A nanobody on the surface of MraZ: a case study in molecular recognition

The target is MraZ, a bacterial transcriptional regulator, here from Kordiimonadaceae and possibly shown as only one domain. The binder is a nanobody, a single antibody domain that meets its target mainly through three loops, CDR1, CDR2 and CDR3. Both structures and binding outcomes here are computed estimates from predicted interfaces; none has been measured.

Target sequence: MALFLSTFTMKVDKKGRVSVPAPFRAAVDGGSFKGVVVYRALKGHFLEGADLAYLEDLSQKIYSDFGPFDDDQMAVATAILAGASQLPFDGDGRVLLPPDLKAFAGIEDQATFAGIGHKFQVWNPAAFEAHKAAQLPLAPKAAAKLTPFPPRGQS

Starting nanobody: QVQLVESGGGLVQPGGSLRLSCAASGFIISDFIMGWYRQAPGKQRELVARFFSEDVSVYADSVKGRFTISGDNAKNTVYLQMNSLKPEDTAVYYCNALGYDFYRDNKAYDYWGQGTQVTVSS

Co-folded model of the target and the binder:
């Protein structure tokens, strides 16, 4: 299971190539696809990314949660699955960001990769700083709502 | 086709407020990064604010705490609330949309309005 942690700001060249942070490349290592899958976020102008296995699970969930011919299934599948790009690593661990994703997130000469668990996000750096400033003050109260970890070895 | 129409500019005293509007047509504003730029006479056009989401906006340091960008998806309109105006804020204000027009020609676009004049003087 891939786990993405920490924040890294990486240079993006004029052709849209960007190194994926080494810890994130290590997190997807062991899958059959040597790369990451990236799509537009639904709630803002940033990208989400994960390994291919996560997208396979998400696809299964979309089709199980909305029955066939559901308009909401079509909307989510079109936005996320049809809009996703499989971005293979080159020999230097870089991916090529498609122009549409780059424009959607306002990514120019730098991109911020933020690991948030089973997926990561890709941001315009100034937008990520604004996002972090909005989120961090909320964290103590939100974290207090987490339930305790279950005891190990219980069923 | 694509249009960005700014309104709400005018003459205002220092310390006053204005609200600029940018009505968009030919695209849905939530698909684009909407923003405001300004250009004073003899100066380069500069960023004022960019709207990335309801909770995420980027501002020039000179306007932080005084200006607020917001969007109304139902009216397909973006706003700039300008408070505590200073003579230095005198400029033509331009609405901007950055995005990818998937339905027209699969290209990234940087659309601009014609601008609205804001003059802050005593």
């Amino acid at each position: 299971m891939a786990l993405f942690l920490s924040t890294f700001t990486m240079k993006v060249d004029k052709k849209g190539r960007v190194s994926v942070p080494a810890p994130f490349r290590a997190a997807v290592d062991g899958g059959s696809f040597k790369g990451v899958v990236v799509y537009r976020a639904l709630k803002g102008h940033f990208l989400e990314g994960a390994d291919l296995a996560y997208l396979e699970d998400l696809s299964q969930k979309i089709y199980s949660d909305f029955g066939p011919f559901d308009d909401d299934q079509m909307a989510v599948a079109t936005a996320i699955l049809a809009g996703a790009s499989q971005l293979p690593f080159d020999g230097d661990g870089r991916v090529l960001l498609p122009p549409d994703l780059k424009a959607f997130a306002g990514i120019e000469d730098q991109a911020t990769f933020a690991g948030i668990g089973h997926k990561f996000q890709v941001w315009n750096p100034a937008a990520f700083e604004a996002h972090k400033a909005a989120q961090l003050p909320l964290a103590p109260k939100a974290a207090a709502k987490l339930t305790p970890f279950p005891p190990r070895g219980q069923s | 086709q694509v249009q960005l129409v700014e309104s709400g500019g005018g003459l205002v005293q220092p310390g006053g407020s204005l609200r600029l509007s940018c009505a968009a047509s030919g695209f849905i504003i939530s698909d684009f990064i909407m923003g405001w730029y300004r250009q004073a006479p003899g100066k380069q056009r500069e960023l004022v604010a960019r709207f990335f989401s309801e909770d995420v906006s980027v501002y020039a340091d000179s306007v932080k705490g005084r200006f607020t960008i917001s969007g109304d998806n139902a009216k397909n309109t973006v706003y700039l609330q300008m408070n505590s105006l200073k003579p230095e804020d005198t400029a033509v204000y331009y609405c901007n949309a950055l995005g990818y027009d998937f339905y027209r020609d699969n290209k990234a676009y940087d659309y601009w309005g014609q601008g609205t004049q804001v003059t802050v003087s005593s």

Residues are numbered sequentially along each chain. In the starting model, CDR1 lies by the target's His45: Ser30 and Phe32 form backbone hydrogen bonds to it, and Ile33 packs against it and Ala105. In CDR2, Phe52 shares a backbone-backbone hydrogen bond with His45 and packs on His45, Asn124 and Ala127, while Val56 and Val58 cover a largely apolar patch that includes Trp123, Ala126 and Ala127. In CDR3, Tyr100 packs on the target's Pro99 and Asp100. Each candidate below carries two mutations and is compared with the parent sequence, the best design up to that point.

1. The first candidate combines Arg50Gly and Ser53Phe, both in CDR2. In the parent sequence, Arg50 lightly touches the target's Gly106, Glu108 and Asn124, and Ser53 grazes Lys43 and Gly44. The double variant is predicted to bind the target far less tightly than the parent sequence, which stays in place. The model gives no reliable pose, so new contacts cannot be read. One likely factor is the loss of Arg50's positive charge near the acidic Glu108.

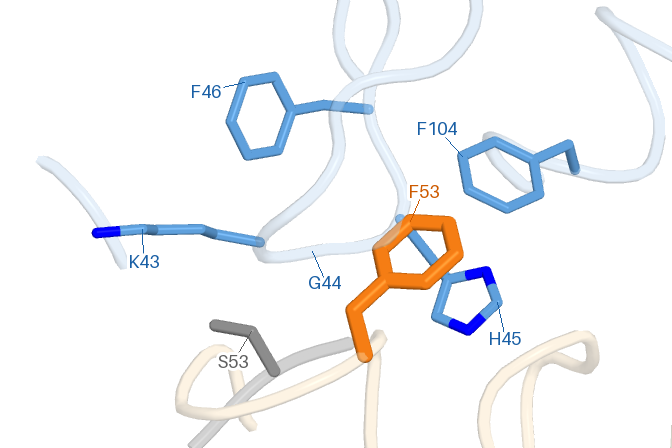
Close-up of Ser53Phe laid onto the earlier design's pose, with the old side chain in gray, the new one in orange and target residues Lys43, Gly44, His45, Phe46 and Phe104 in blue. Only one of the repeated predictions is pictured each time, with dashes for its possible hydrogen bonds; the discussion ignores those that don't recur across predictions.

2. The next candidate pairs Phe32Tyr in CDR1 with Ala108Phe in CDR3. Phe32 holds a backbone hydrogen bond to the target's His45, and Ala108 only brushes Ala103. With both mutations in place, the binder appears, by prediction, to underperform the parent sequence, which is kept. Tyr32 retains the backbone bond and Phe108 now packs on Ala103, so the contacts do not explain the loss.

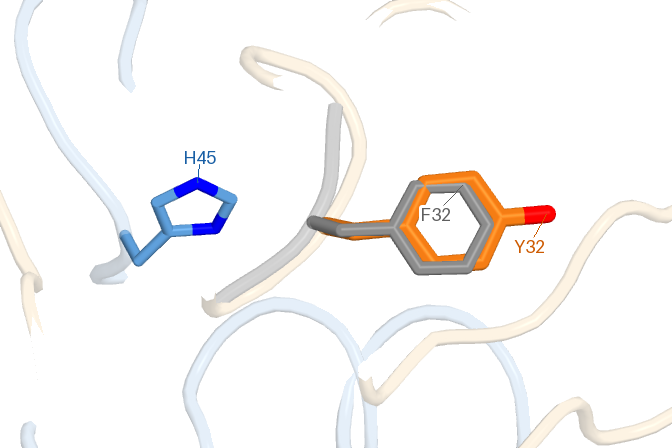
Close-up of Phe32Tyr beside the target's His45.

3. This candidate carries Ser30Tyr and Phe32Leu, both in CDR1. Each original residue makes a backbone hydrogen bond to the target's His45. The predicted binding call is unchanged relative to the parent sequence, and neither mutation is carried forward. Tyr30 keeps its bond, whereas Leu32 loses its own and merely grazes His45. That bond may therefore matter less than its place in the model suggests.

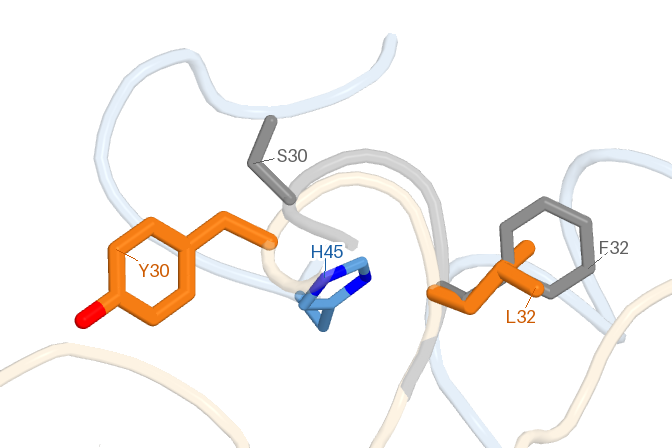
Close-up of Ser30Tyr and Phe32Leu beside the target's His45.

4. Arg50Leu and Phe52Gln come together here, both in CDR2. Arg50 lightly touches the target's Gly106, Glu108 and Asn124; Phe52 bonds to His45 through its backbone and packs on His45, Asn124 and Ala127. This variant probably binds far less strongly, according to the prediction, and the parent sequence stands. No dependable pose emerges. Leucine lacks arginine's charge and glutamine lacks phenylalanine's aromatic ring, and either loss could contribute.

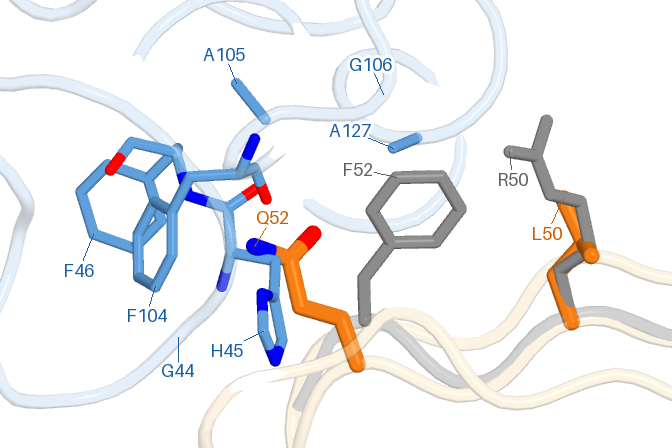
Close-up of Phe52Gln and Arg50Leu laid onto the earlier design's pose, with target residues including His45, Phe104, Gly106 and Ala127.

5. Here Phe32Leu in CDR1 returns, now with Ser57Ala in CDR2. Phe32 has its backbone hydrogen bond to the target's His45, and Ser57 grazes Ala130. The prediction is that this variant binds the target more tightly than the parent sequence, so both mutations are carried forward. Leu32 keeps the bond and Ala57 still only grazes Ala130, while the unchanged Val56 gains packing on Ala130. That extra apolar contact may help, but the pair cannot be separated.

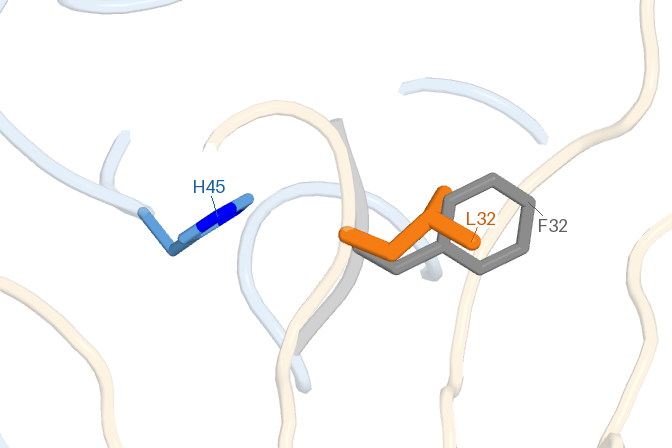
Close-up of Phe32Leu beside the target's His45.

6. The candidate has Glu54Tyr in CDR2 and Asn106Gly in CDR3. Neither original residue has a steady contact with the target. With these mutations, the binder appears to underperform the parent sequence by a wide predicted margin, and the parent is retained. Tyr54 still finds no steady contact, Gly106 just brushes the target's Pro99, and Val56 loses its packing on Ala130. That lost contact seems too small to account for the whole drop.

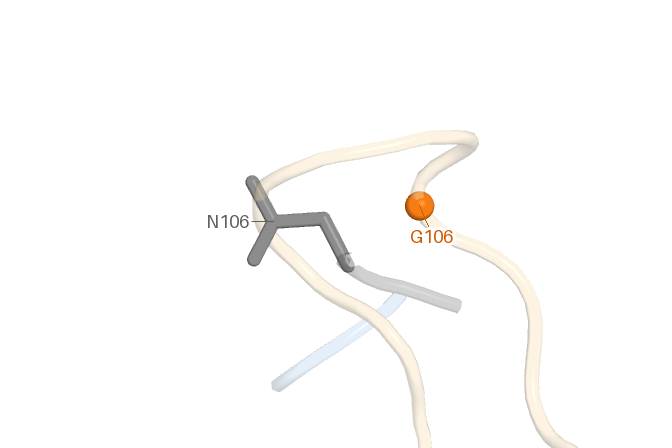
Close-up of Asn106Gly with the old binder laid onto the new pose, where no target residue is close enough to be drawn.

7. Asn106Gly appears again, this time beside Leu98Arg, both in CDR3. Leu98 lightly touches the target's Ala103 and Gly106; Asn106 has no steady contact. The predicted binding call is improved relative to the parent sequence, and both mutations are carried forward. Neither new residue makes a steady contact. Instead, Tyr100 and Phe102 now pack on Phe104, and Phe102 also on Ala79, while Tyr100 leaves Pro99 and Arg50 loses a salt bridge with Glu108. The added aromatic packing may outweigh those losses.

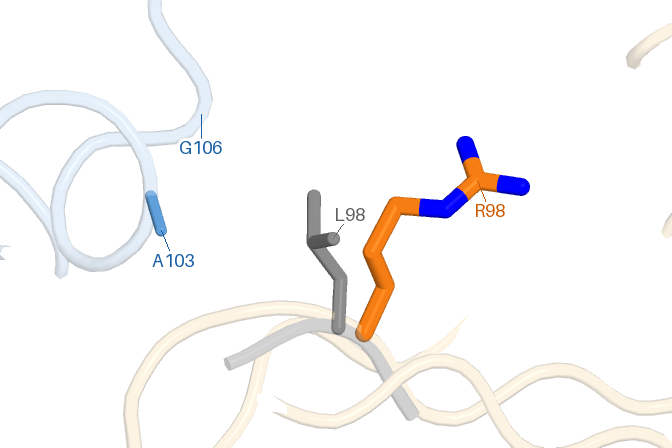
Close-up of Leu98Arg near the target's Ala103 and Gly106.

8. Leu32Asn in CDR1 joins Ser53Tyr in CDR2. Leu32 makes a backbone hydrogen bond to the target's His45, and Ser53 grazes Lys43 and Gly44. This variant probably binds far less strongly, the prediction suggests, and the parent sequence remains. The pose is unreliable. As with phenylalanine in the first candidate, a bulky ring replaces the small Ser53 and may be hard to accommodate, though Leu32Asn could share the blame.

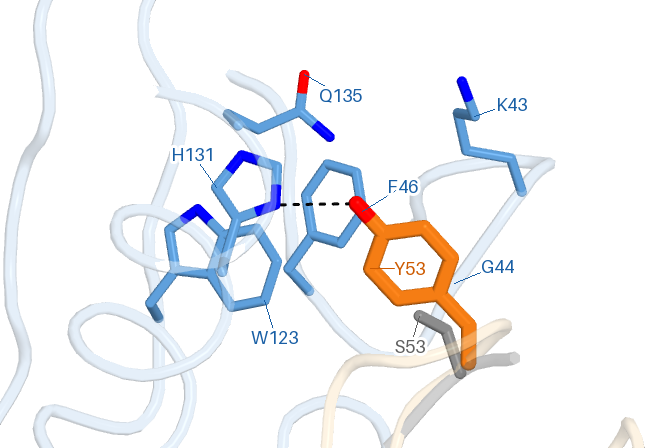
Close-up of Ser53Tyr with target residues including Lys43, Gly44, Trp123 and His131.

9. This candidate brings Phe52Met in CDR2 and Tyr100Ser in CDR3. Phe52 bonds to the target's His45 through its backbone and packs on Asn124 and Ala127; Tyr100 packs on Arg40, Asp100, Ala103 and Phe104. It is predicted to bind the target far less tightly than the parent sequence, which is kept. No trustworthy pose is available. Two aromatic rings are lost at once, which plausibly costs much of the packing.

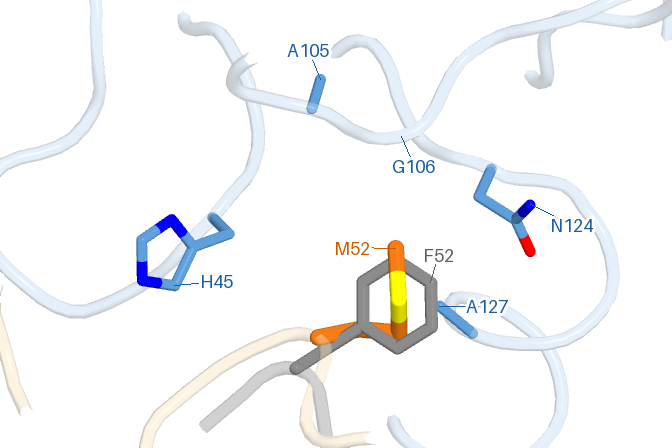
Close-up of Phe52Met with the target's His45, Ala105, Gly106, Asn124 and Ala127.

10. Leu32Phe restores the starting residue in CDR1, and Val56Tyr changes CDR2. Leu32 has its backbone hydrogen bond to the target's His45, while Val56 packs on Trp123, Ala127, Ala130 and His131. With both in place, the binder appears to underperform the parent sequence, with a large predicted loss, and the parent is unchanged. The model settles on no clear pose. Tyrosine is much larger than valine and may crowd this well-packed spot.

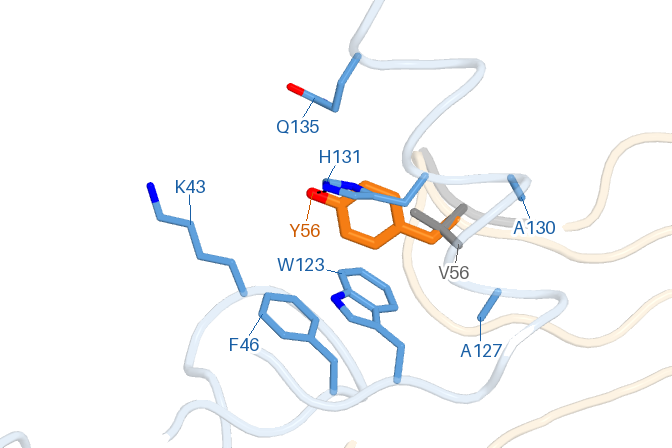
Close-up of Val56Tyr with target residues including Trp123, Ala127, Ala130 and His131.

11. The mutations are Ile33Val in CDR1 and Phe102Tyr in CDR3. Ile33 packs on the target's His45, and Phe102 on Arg40, Ala79 and Phe104. The predicted binding call is improved relative to the parent sequence, and both are carried forward. Val33 packs on His45 and Gly106; Tyr102 packs on Pro99 and Asp100 and hydrogen-bonds to Asp100. Leu32 now packs on Ala103 and Arg50 regains its salt bridge with Glu108, although Ser30 and Leu32 lose their backbone bonds to His45. Tyrosine's hydroxyl, absent from phenylalanine, may favor the new arrangement.

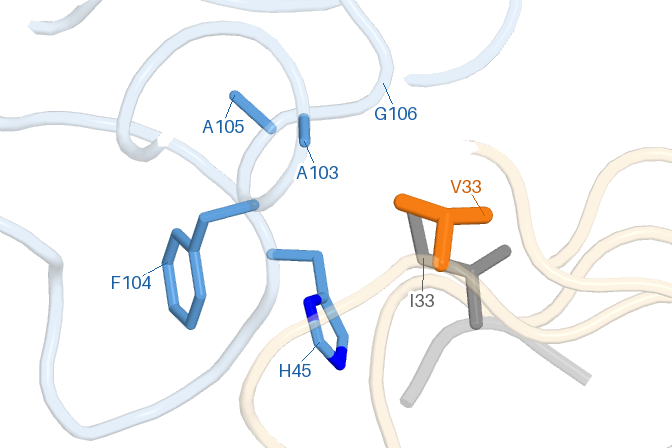
Close-up of Ile33Val with target residues including His45, Ala103, Ala105 and Gly106.

12. Ser30Asn in CDR1 is paired with Gly99Asn in CDR3. Ser30 lightly touches the target's His45 and Phe104, and Gly99 grazes Ala103. This variant probably binds more strongly, by the prediction, and both mutations are carried forward. The two asparagines make the same light contacts as the residues they replace, so the contacts do not explain the gain.

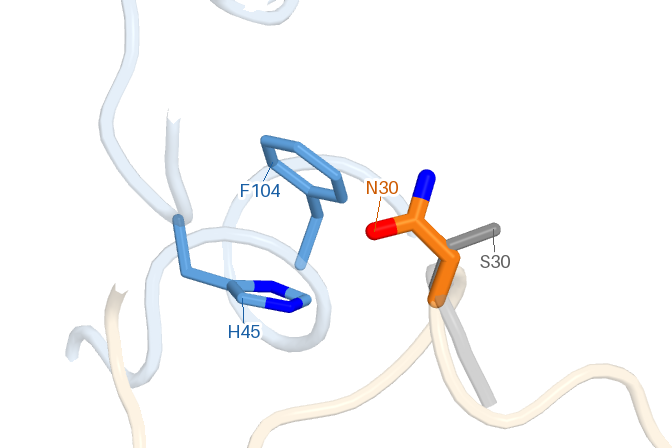
Close-up of Ser30Asn near the target's His45 and Phe104.

13. Asn30Ser and Leu32Phe return two CDR1 positions to their starting residues. Asn30 lightly touches the target's His45 and Phe104, and Leu32 packs on Ala103. The prediction has this variant binding the target far less tightly than the parent sequence, which stays. Ser30 keeps the light contacts; Phe32 regains a backbone hydrogen bond to His45 but no longer packs on Ala103. The bulkier phenylalanine may fit this later interface poorly.

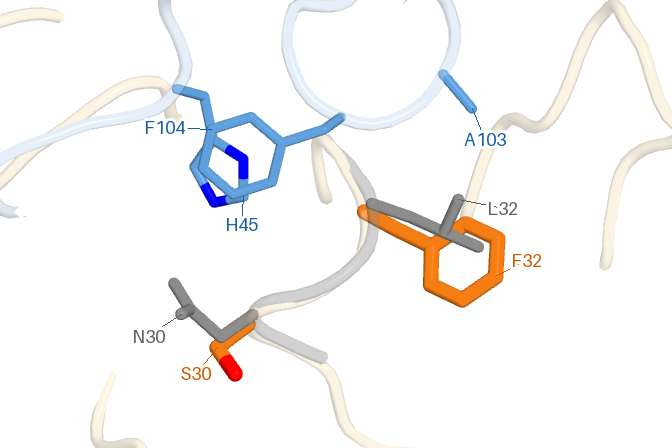
Close-up of Leu32Phe and Asn30Ser with the target's His45, Ala103 and Phe104.

14. Asn30Val in CDR1 is combined with Tyr100Val in CDR3. Asn30 has its light contacts with the target's His45 and Phe104, while Tyr100 packs on Pro99, Lys102 and Ala103 and hydrogen-bonds to the backbone of Ile107. The binder appears to underperform the parent sequence by a large predicted margin, and the parent is kept. Val30 touches the same residues, but Val100 packs only on Pro99. Leu32, Arg50 and Tyr102 also lose their contacts with Ala103, Glu108 and Pro99. Valine has neither tyrosine's ring nor its hydroxyl, which likely explains part of the loss.

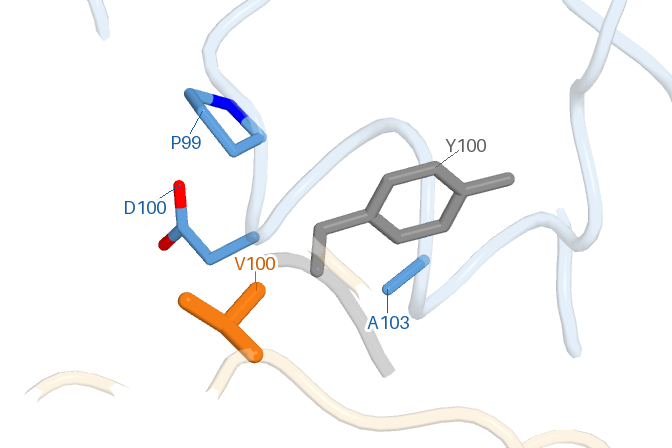
Close-up of Tyr100Val with the old binder laid onto the new pose, near the target's Pro99, Asp100 and Ala103.

15. The last candidate carries Phe52Gln and Val56Ile, both in CDR2. Phe52 bonds to the target's His45 through its backbone and packs on His45, Asn124 and Ala127; Val56 packs on Trp123, Ala127, Ala130 and His131. The predicted binding call is strongly weakened relative to the parent sequence, which stands. Again no reliable pose forms. Replacing an aromatic ring with a polar side chain probably harms the packing, though Val56Ile may contribute.

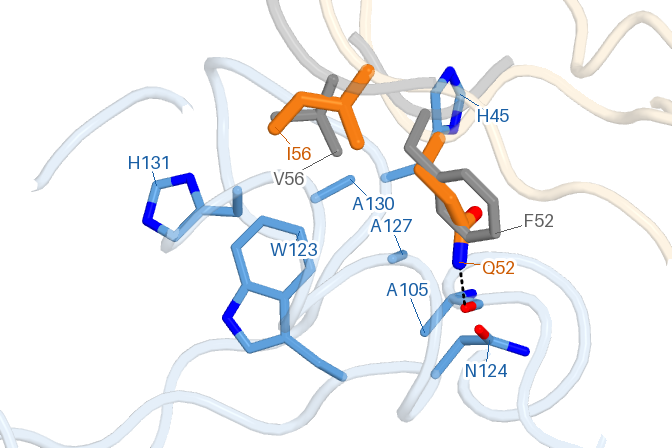
Close-up of Phe52Gln and Val56Ile with target residues including His45, Trp123, Asn124, Ala127 and His131.

The best design is therefore candidate 12, which differs from the start by Ser30Asn, Phe32Leu, Ile33Val, Ser57Ala, Leu98Arg, Gly99Asn, Phe102Tyr and Asn106Gly. It is predicted to bind far more strongly than the starting nanobody.

Final nanobody: QVQLVESGGGLVQPGGSLRLSCAASGFIINDLVMGWYRQAPGKQRELVARFFSEDVAVYADSVKGRFTISGDNAKNTVYLQMNSLKPEDTAVYYCNARNYDYYRDGKAYDYWGQGTQVTVSS

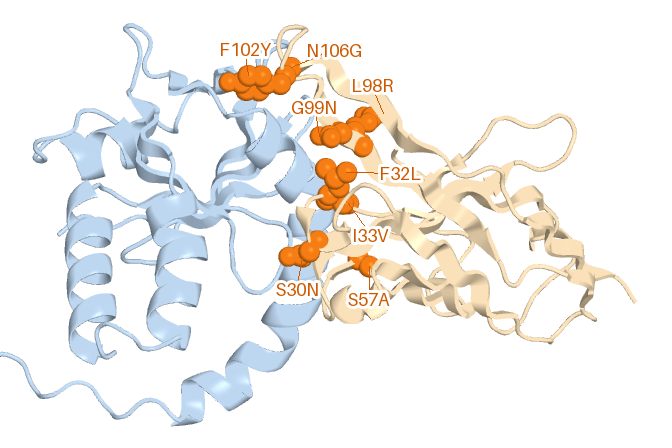
The whole final complex, with the target in pale blue, the binder in pale orange and the side chains that differ from the start as orange spheres.

What this target wants from a binder, as far as the predictions show, is a snug apolar and aromatic surface with a well-placed positive charge. Because every candidate changed two positions, these lessons concern patterns, not proven single effects. The predictions favor an aromatic residue at position 52, where Phe52 packs on the target's His45, Asn124 and Ala127; glutamine and methionine both came with large losses. They favor compact valine at 56, against Trp123, Ala127, Ala130 and His131, since tyrosine and isoleucine fared badly there. Tyrosine suits position 100, where it offers both a ring and a hydrogen bond; serine and valine accompanied large losses. Arginine is favored at 50, and in the final model both Arg50 and Arg98 form salt bridges with the target's Glu108. At 32, leucine features in the gains and packs on Ala103, while tyrosine, asparagine and a return to phenylalanine appear only in weaker candidates. Valine at 33 and tyrosine at 102 arrived together in an improved design, so their shares are unknown. The main things to avoid are bulky aromatics at 53, loss of charge at 50 and loss of the rings at 52 and 100.